# An antibody at the acidic patch of a DUF7674 protein

Let's begin with an aspartate. It sits on a helix of our target, a DUF7674 domain-containing protein from Bacteroidota, and closes a run of three acidic residues. Our binder is an antibody Fv. Every structure and outcome here comes from a structural model: plausible, but never measured.

Target: MNFIIVKRELPQQEFLQHLVKQFPAIDSEVMDEDYNGLIHLQVGCLARYANNCLSTVRLDELRRVFDFFHKTLKKVDSNTENALYVSFLERVEMEGDSINAKQARMLLQSEYLRLWYELRS

Starting design: VH: EVQLVESGGGLVKPGGSLRLSCAASGFSFGVNTDHWVRQAPGKGLEWVSSIRSGVDDIYYADSVKGRFTISRDNSGNSLFLQMNSLRVEDTAVYYCARKYIDPYKPPSSNGKINWGQGTLVTVSS VL: QSVLTQTPSASGTPGQRVTISCSGSRSNIGSKHVYWFQQFPGAAPQLLIYRNNNRASGVPARFSGSKSDTSASLAISGLRSEDEAHYYCAARDSSINGLVFGGGTKVTVL

In silico complex, binder last:
Amino acid sequence: MNFIIVKRELPQQEFLQHLVKQFPAIDSEVMDEDYNGLIHLQVGCLARYANNCLSTVRLDELRRVFDFFHKTLKKVDSNTENALYVSFLERVEMEGDSINAKQARMLLQSEYLRLWYELRS
Amino acid sequence: EVQLVESGGGLVKPGGSLRLSCAASGFSFGVNTDHWVRQAPGKGLEWVSSIRSGVDDIYYADSVKGRFTISRDNSGNSLFLQMNSLRVEDTAVYYCARKYIDPYKPPSSNGKINWGQGTLVTVSS
Amino acid sequence: QSVLTQTPSASGTPGQRVTISCSGSRSNIGSKHVYWFQQFPGAAPQLLIYRNNNRASGVPARFSGSKSDTSASLAISGLRSEDEAHYYCAARDSSINGLVFGGGTKVTVL
């Protein structure tokens, strides 16, 4: 008899709680009433935060953002996973040959850097 | 410039039906929450119904539930209100209003509400 | 009648400060953004204040909004004759999942 272990998908509410705990600076933005129930807009707050880290050369903080992305991507439900691809990863602006852009791209695991390239082309 | 234009108002007898339209133009791609709001002659503003894009969240005031139906086309450029079983107390100017959210801007730069000019519905014997 | 309670009227002479109150509950003003709309006779409402204290485009700095607990306030400093209008507060309400309005305040310039 084959037994399938059903893994618990992280509920969107729990994901959002983890998100704002890790990144308190975007708490009020993520939890804004206008974004309630709109996971793509809520995840998009993290992309804006990442792009701010890029533009202000906060690469240690950007590493924390990408670490959060890597840790959560396979734990969330399919709607949140889609938002992490198209409302977070696709929106991170790491093009070009600047030292900052090159260093930022090195912070992604290789499979997600390849995906980023495809999403931005 | 953004614009909302209502149409479809008129005179109708109690128990009749009307369909209101609201044409939206000038809005960039984004997330919309659209409302119908009415104002009876000499009275204040009264919320009627809302529809949010991205989720099919549709809500009605108790006074119109089961009689009115809000809808929107796929483009988000037309908003509708189907009004059935009309009563004299439904007499009002009906406005459409839109809260537009640019998904690429933070909430602090979003959340403005735009209004149409209104269309008059008169329910009278 | 109205879900939000507004002062029904306010008046002042040109140059005076006028304050309009709006009272709600935790399901609306206490947890949601407050809007203020200005309505001239025979015209549609226009956005004046959004997100509690942000002025809409073209709104003079003499208009200011604030919110504390379950109440909101609109102040008009330096009252002018063109400010004579009805003013409505509004907020989303979590119990009905729609907008709720105050009853409106008629501002008269003496």

Numbering is sequential along each chain. Our aspartate is target D34, and it forms a salt bridge with heavy K99. Its neighbours D32 and E33 face the light chain, while heavy CDR-H3 reaches toward target Y35, R48 and R91. Each trial is compared with the reference, the best design so far.

## CDR-H3 and its neighbours

Trial 1. Predicted binding, given heavy K99G + D102N + K105Q + P106F, drops. The original residues provide the D34 bridge, a backbone hydrogen bond to target Y35 and packing against R48. The variant has no reliable pose, so we can't single out a cause.

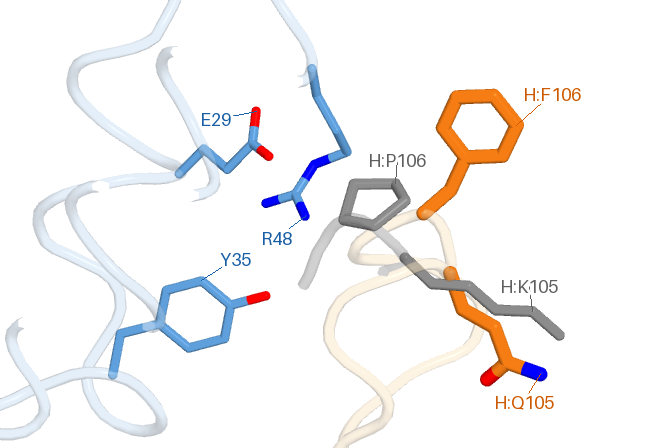
Heavy P106F + K105Q laid onto the earlier pose by target E29, Y35 and R48, with old side chains gray, new ones orange and target residues blue. Only one of the repeated predictions is pictured each time, with dashes for its possible hydrogen bonds; only those that persist from model to model count as bonds in the text.

Trial 2. The model's verdict on heavy D57E + K105G: improved binding. Heavy 57, in CDR-H2, now grazes target N36, while heavy 105 gives up its bond to Y35. The pose shifts: heavy I101 gains target L38, and heavy Y104 packs against H40 and takes over the backbone bond to R91 from heavy P103. Glycine's flexibility may let the loop resettle. Both mutations enter the reference.

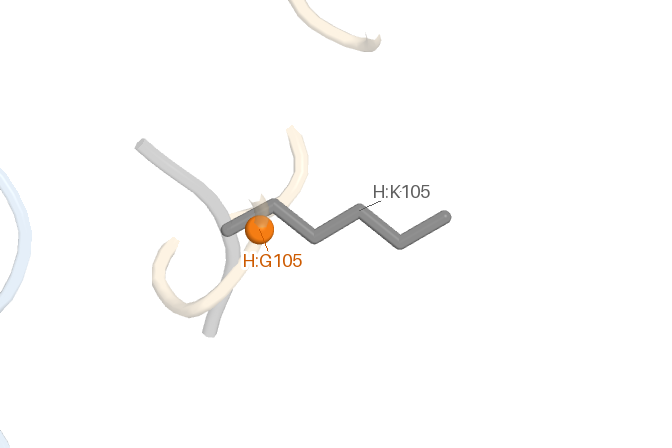
Heavy K105G, with the old binder laid onto the new pose.

Trial 3. Under heavy P103L + G105D, predicted affinity goes down sharply. Both original residues only brush the target near L41, and the variant finds no convincing pose. Perhaps the proline and glycine matter mainly for loop shape.

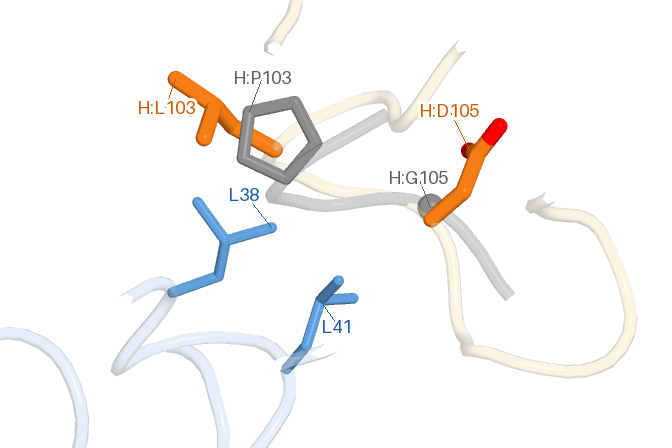
Heavy P103L + G105D laid onto the earlier pose by target L38 and L41.

Trial 4. Predicted binding, given heavy E57M + P103R and light H33N + R92K, falls steeply. Light H33, in CDR-L1, packs against and hydrogen-bonds to target D32 and E33, and light R92 also leans on E33. A smaller asparagine may not cover as much, but the new pose is too uncertain to tell.

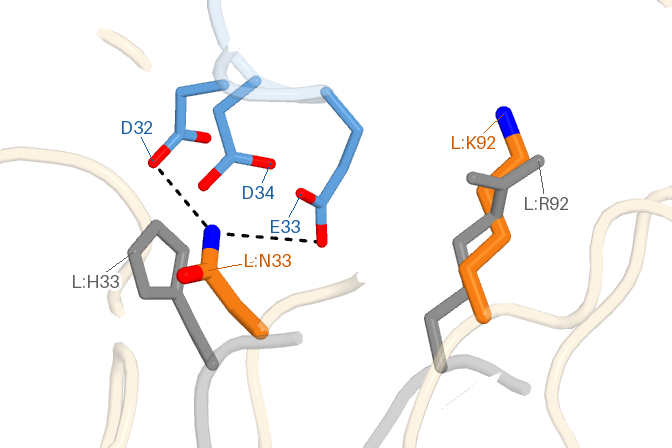
Light H33N + R92K by target D32, E33 and D34.

Trial 5. The model's verdict on heavy N110Q + K112E: greatly improved binding. Heavy N110 only skims target L41, whereas glutamine, one methylene longer, packs against it. Heavy 112 makes no lasting contact either way. The extra reach is a plausible explanation, though the charge reversal could contribute. We carry both forward.

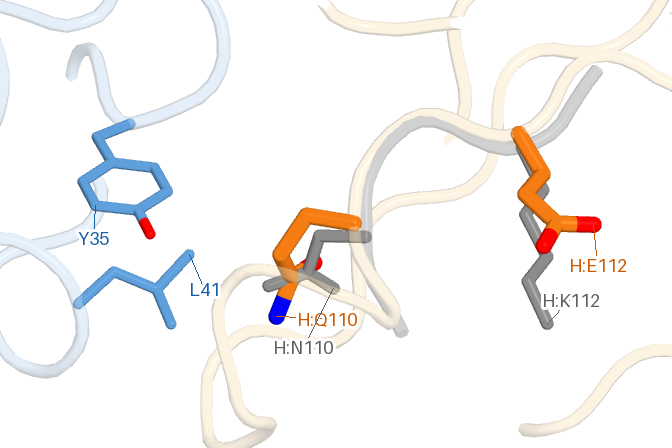
Heavy N110Q + K112E by target Y35 and L41.

## Around target H40, R91 and N36

Trial 6. Under heavy Y104L and light Y35K, predicted affinity goes down a long way. We replace the ring resting on target H40, along with a tyrosine at the edge of D34. No dependable pose emerges to show which matters.

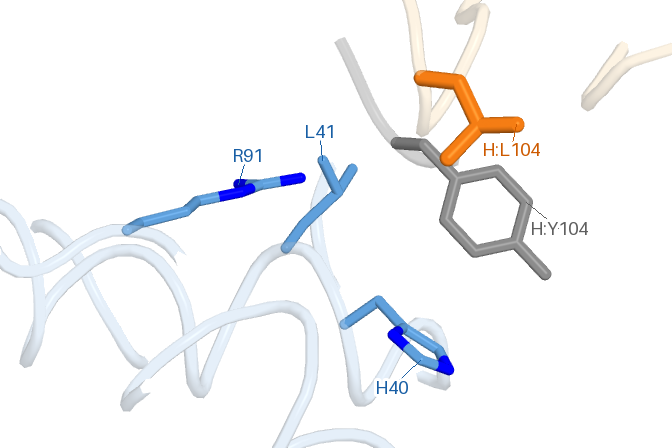
Heavy Y104L laid onto the earlier pose by target H40, L41 and R91.

Trial 7. Predicted binding, given heavy R52S + Y104I, drops. Serine loses the arginine's hydrogen bond to the backbone of target N36. Isoleucine keeps both the H40 packing and the R91 backbone bond, so those contacts don't require a ring. Either mutation could carry the cost.

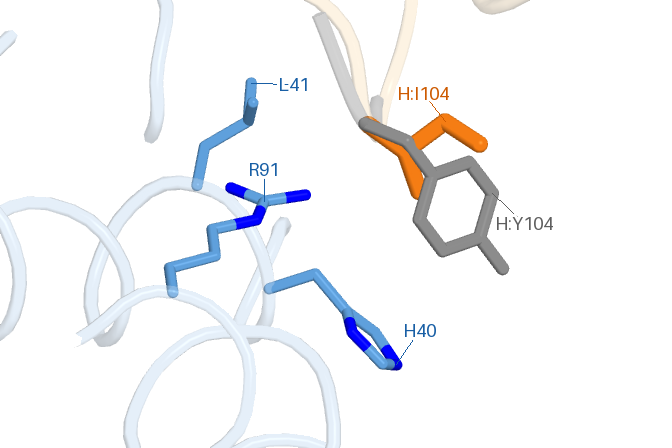
Heavy Y104I by target H40, L41 and R91.

Trial 8. The model's verdict on heavy D102Q and light R51N: badly impaired binding. Heavy D102 hardly meets target L41, but in the reference light R51, from CDR-L2, bridges both D32 and D34. Neutral asparagine cannot form salt bridges, which makes it a suspect, although the variant's pose is unresolved.

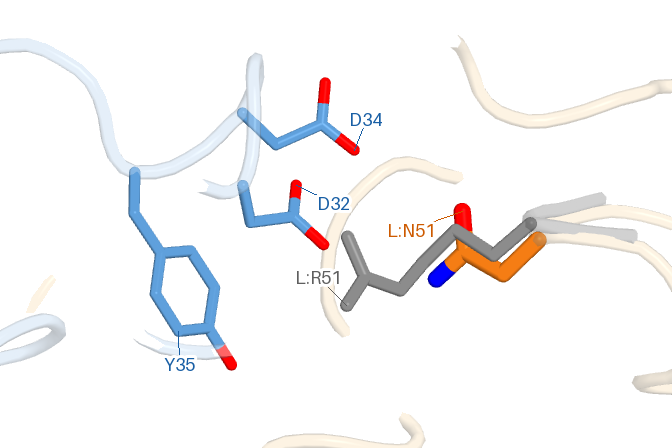
Light R51N laid onto the earlier pose by target D32, D34 and Y35.

Trial 9. Under heavy F29D + R52Q + S53N + E112L, predicted affinity goes up. None of the new residues holds a steady contact, and the bond from heavy 52 to target N36 disappears. The contacts don't explain the gain, but that bond seems dispensable here. All four join the reference.

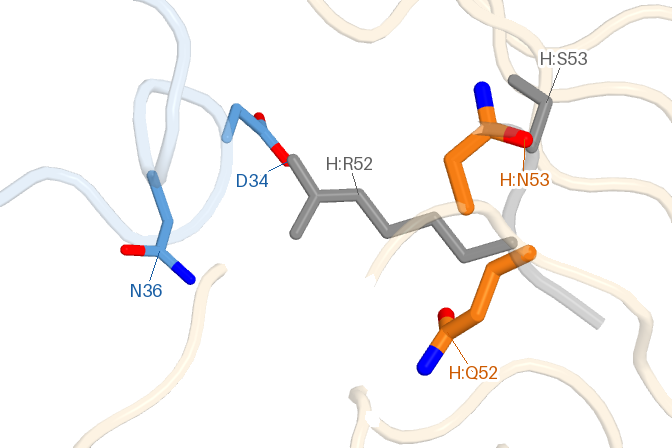
Heavy R52Q + S53N by target D34 and N36.

## The tip of CDR-H3

Trial 10. Predicted binding, given heavy D102Q + P103L, drops sharply. Both positions still brush target L41, and heavy K99 even gains a bridge to E33. But next door, heavy Y104 loses its backbone bond to R91. Proline restricts the backbone, so it may help hold this turn in place.

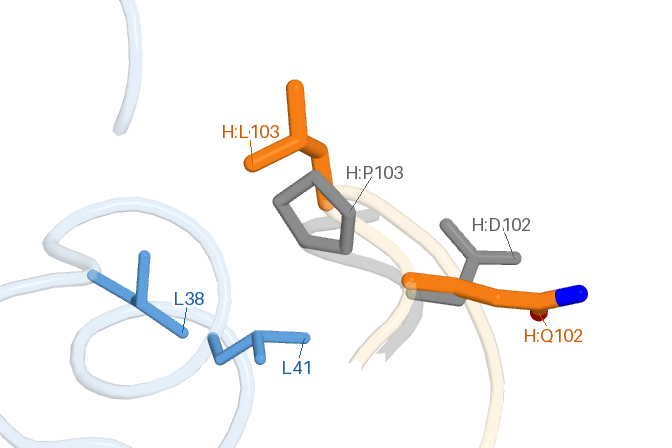
Heavy P103L + D102Q by target L38 and L41.

Trial 11. The model's verdict on heavy D102E + Y104W + G111I and light R51K: severely impaired binding. Three CDR-H3 residues grow, near target L41, H40 and D34, and no trustworthy pose results. Crowding is possible. Lysine also keeps the charge of light R51 without the forked head that suits two aspartates.

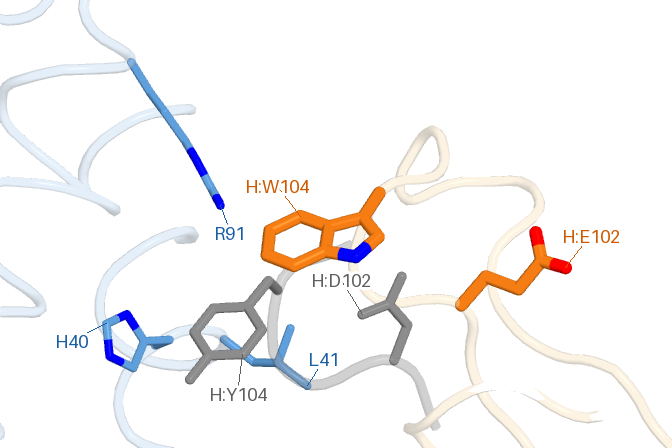
Heavy Y104W + D102E laid onto the earlier pose by target H40, L41 and R91.

Trial 12. Under heavy K99I + Y104F, predicted affinity goes down steeply. Isoleucine trades the salt bridge to target D34 for a glancing touch. Phenylalanine still rests on H40, but the R91 bond goes. New packing of light R92 against E33 apparently can't compensate.

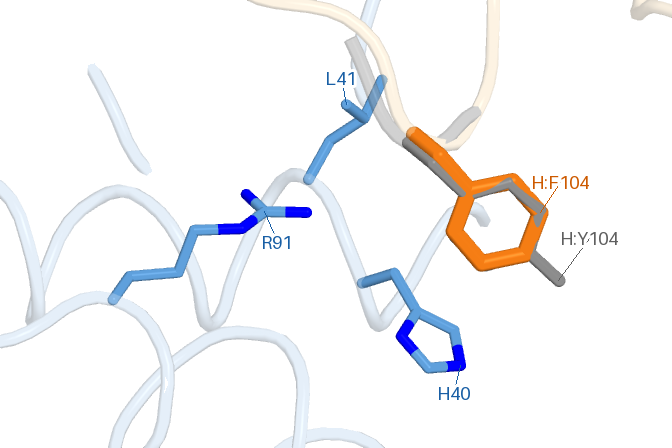
Heavy Y104F by target H40, L41 and R91.

Trial 13. Predicted binding, given heavy V31D + Y104W, falls a long way. Heavy 31, in CDR-H1, still packs against target L38, but now sets a charge beside a greasy side chain. Tryptophan keeps H40 and loses the R91 bond. Either change could hurt.

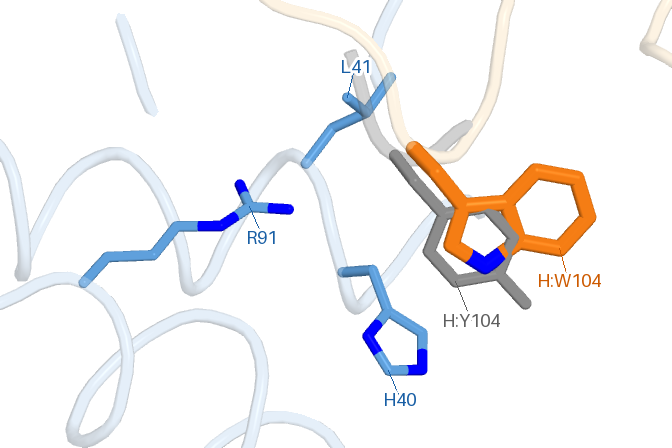
Heavy Y104W by target H40, L41 and R91.

## The acidic patch and its flanks

Trial 14. The model's verdict on light Y35E + R51P: greatly impaired binding. Both positions lose touch with the target, removing the bridges to D32 and D34, and the added glutamate may repel the patch. The pose shifts: heavy T33 and N53 pick up D34, but light H33 loses both hydrogen bonds and heavy V31 leaves L38.

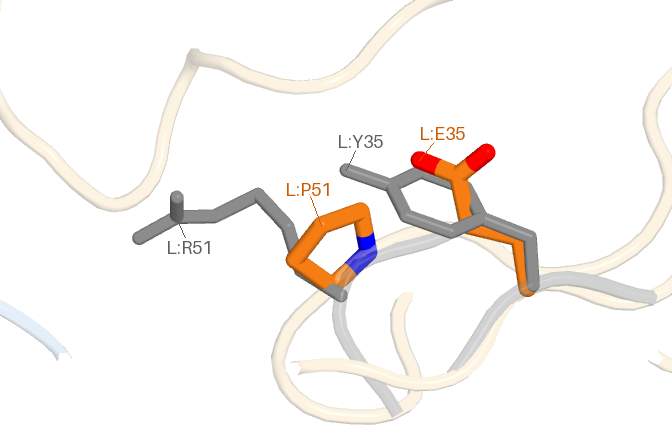
Light R51P + Y35E, with the old binder laid onto the new pose.

Trial 15. Under heavy N32D + K99Q, predicted affinity goes down sharply. Heavy N32 has no stable contact to lose, while heavy K99 is a charged partner of target D34. No firm pose appears. A more negative binder probably suits this acidic patch poorly.

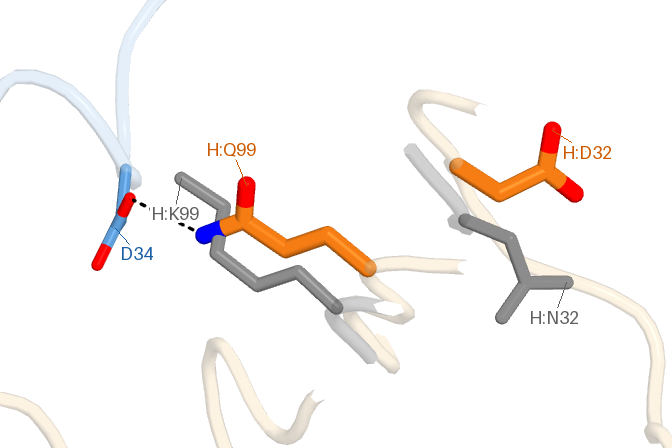
Heavy K99Q + N32D by target D34.

Trial 16. Predicted binding, given heavy Y104D and light Y35H, drops steeply. The short aspartate loses target H40 and merely grazes R91, despite their opposite charges. Light 35 slips off D34, and heavy Q110 stops packing against L41. This corner seems to need bulk more than charge.

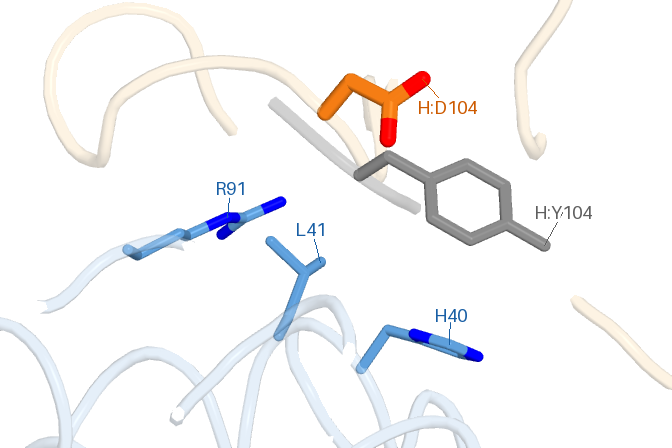
Heavy Y104D by target H40, L41 and R91.

Trial 17. The model's verdict on heavy Q52R + K99Q: impaired binding. Arginine restores the bond to target N36, while glutamine turns the D34 salt bridge into a neutral hydrogen bond. The lost charge pair is a likely cost, though neither mutation is tested alone.

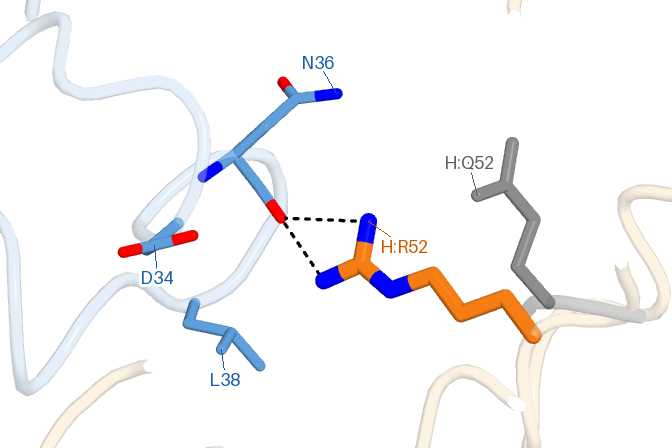
Heavy Q52R by target D34, N36 and L38.

## What this target wants

The best design comes from trial 9. It carries heavy F29D + R52Q + S53N + D57E + K105G + N110Q + K112L, with the light chain unchanged. Its interface is confidently modelled, and its predicted binding is far better than at the start.

Final design: VH: EVQLVESGGGLVKPGGSLRLSCAASGFSDGVNTDHWVRQAPGKGLEWVSSIQNGVDEIYYADSVKGRFTISRDNSGNSLFLQMNSLRVEDTAVYYCARKYIDPYGPPSSQGLINWGQGTLVTVSS VL: QSVLTQTPSASGTPGQRVTISCSGSRSNIGSKHVYWFQQFPGAAPQLLIYRNNNRASGVPARFSGSKSDTSASLAISGLRSEDEAHYYCAARDSSINGLVFGGGTKVTVL

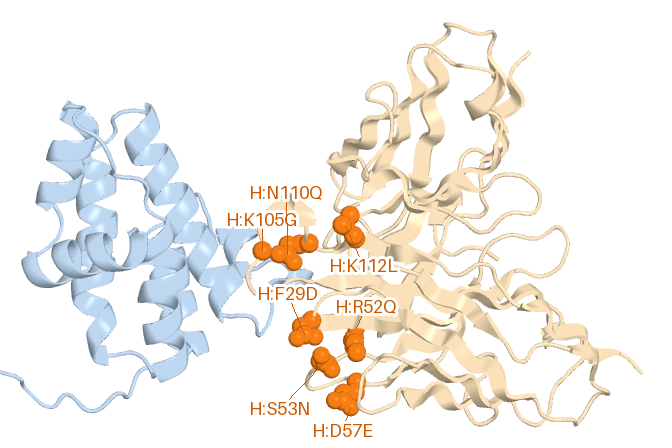
The final complex, with the target pale blue, the binder pale orange and side chains that differ from the start as orange spheres.

Every trial combines mutations, so what we learn about single positions is inference. At the acidic patch, the predictions favor positive partners: lysine at heavy 99 for target D34, and arginine at light 51 for D32 and D34. Light H33 adds hydrogen bonds to D32 and E33, while light K32 and heavy I101 pack against E33 and D34.

Beyond the patch, they favor close packing: heavy V31 on target L38, P107 on R48, and a side chain as long as glutamine at heavy 110 for L41. Tyrosine is preferred at heavy 104, covering H40 while its backbone bonds to R91, probably helped by proline at heavy 103 and glycine at heavy 105.

The predictions argue against neutralizing heavy K99 or light R51, adding acids next to the patch, and replacing heavy P103 or Y104, even with another aromatic in place of the tyrosine.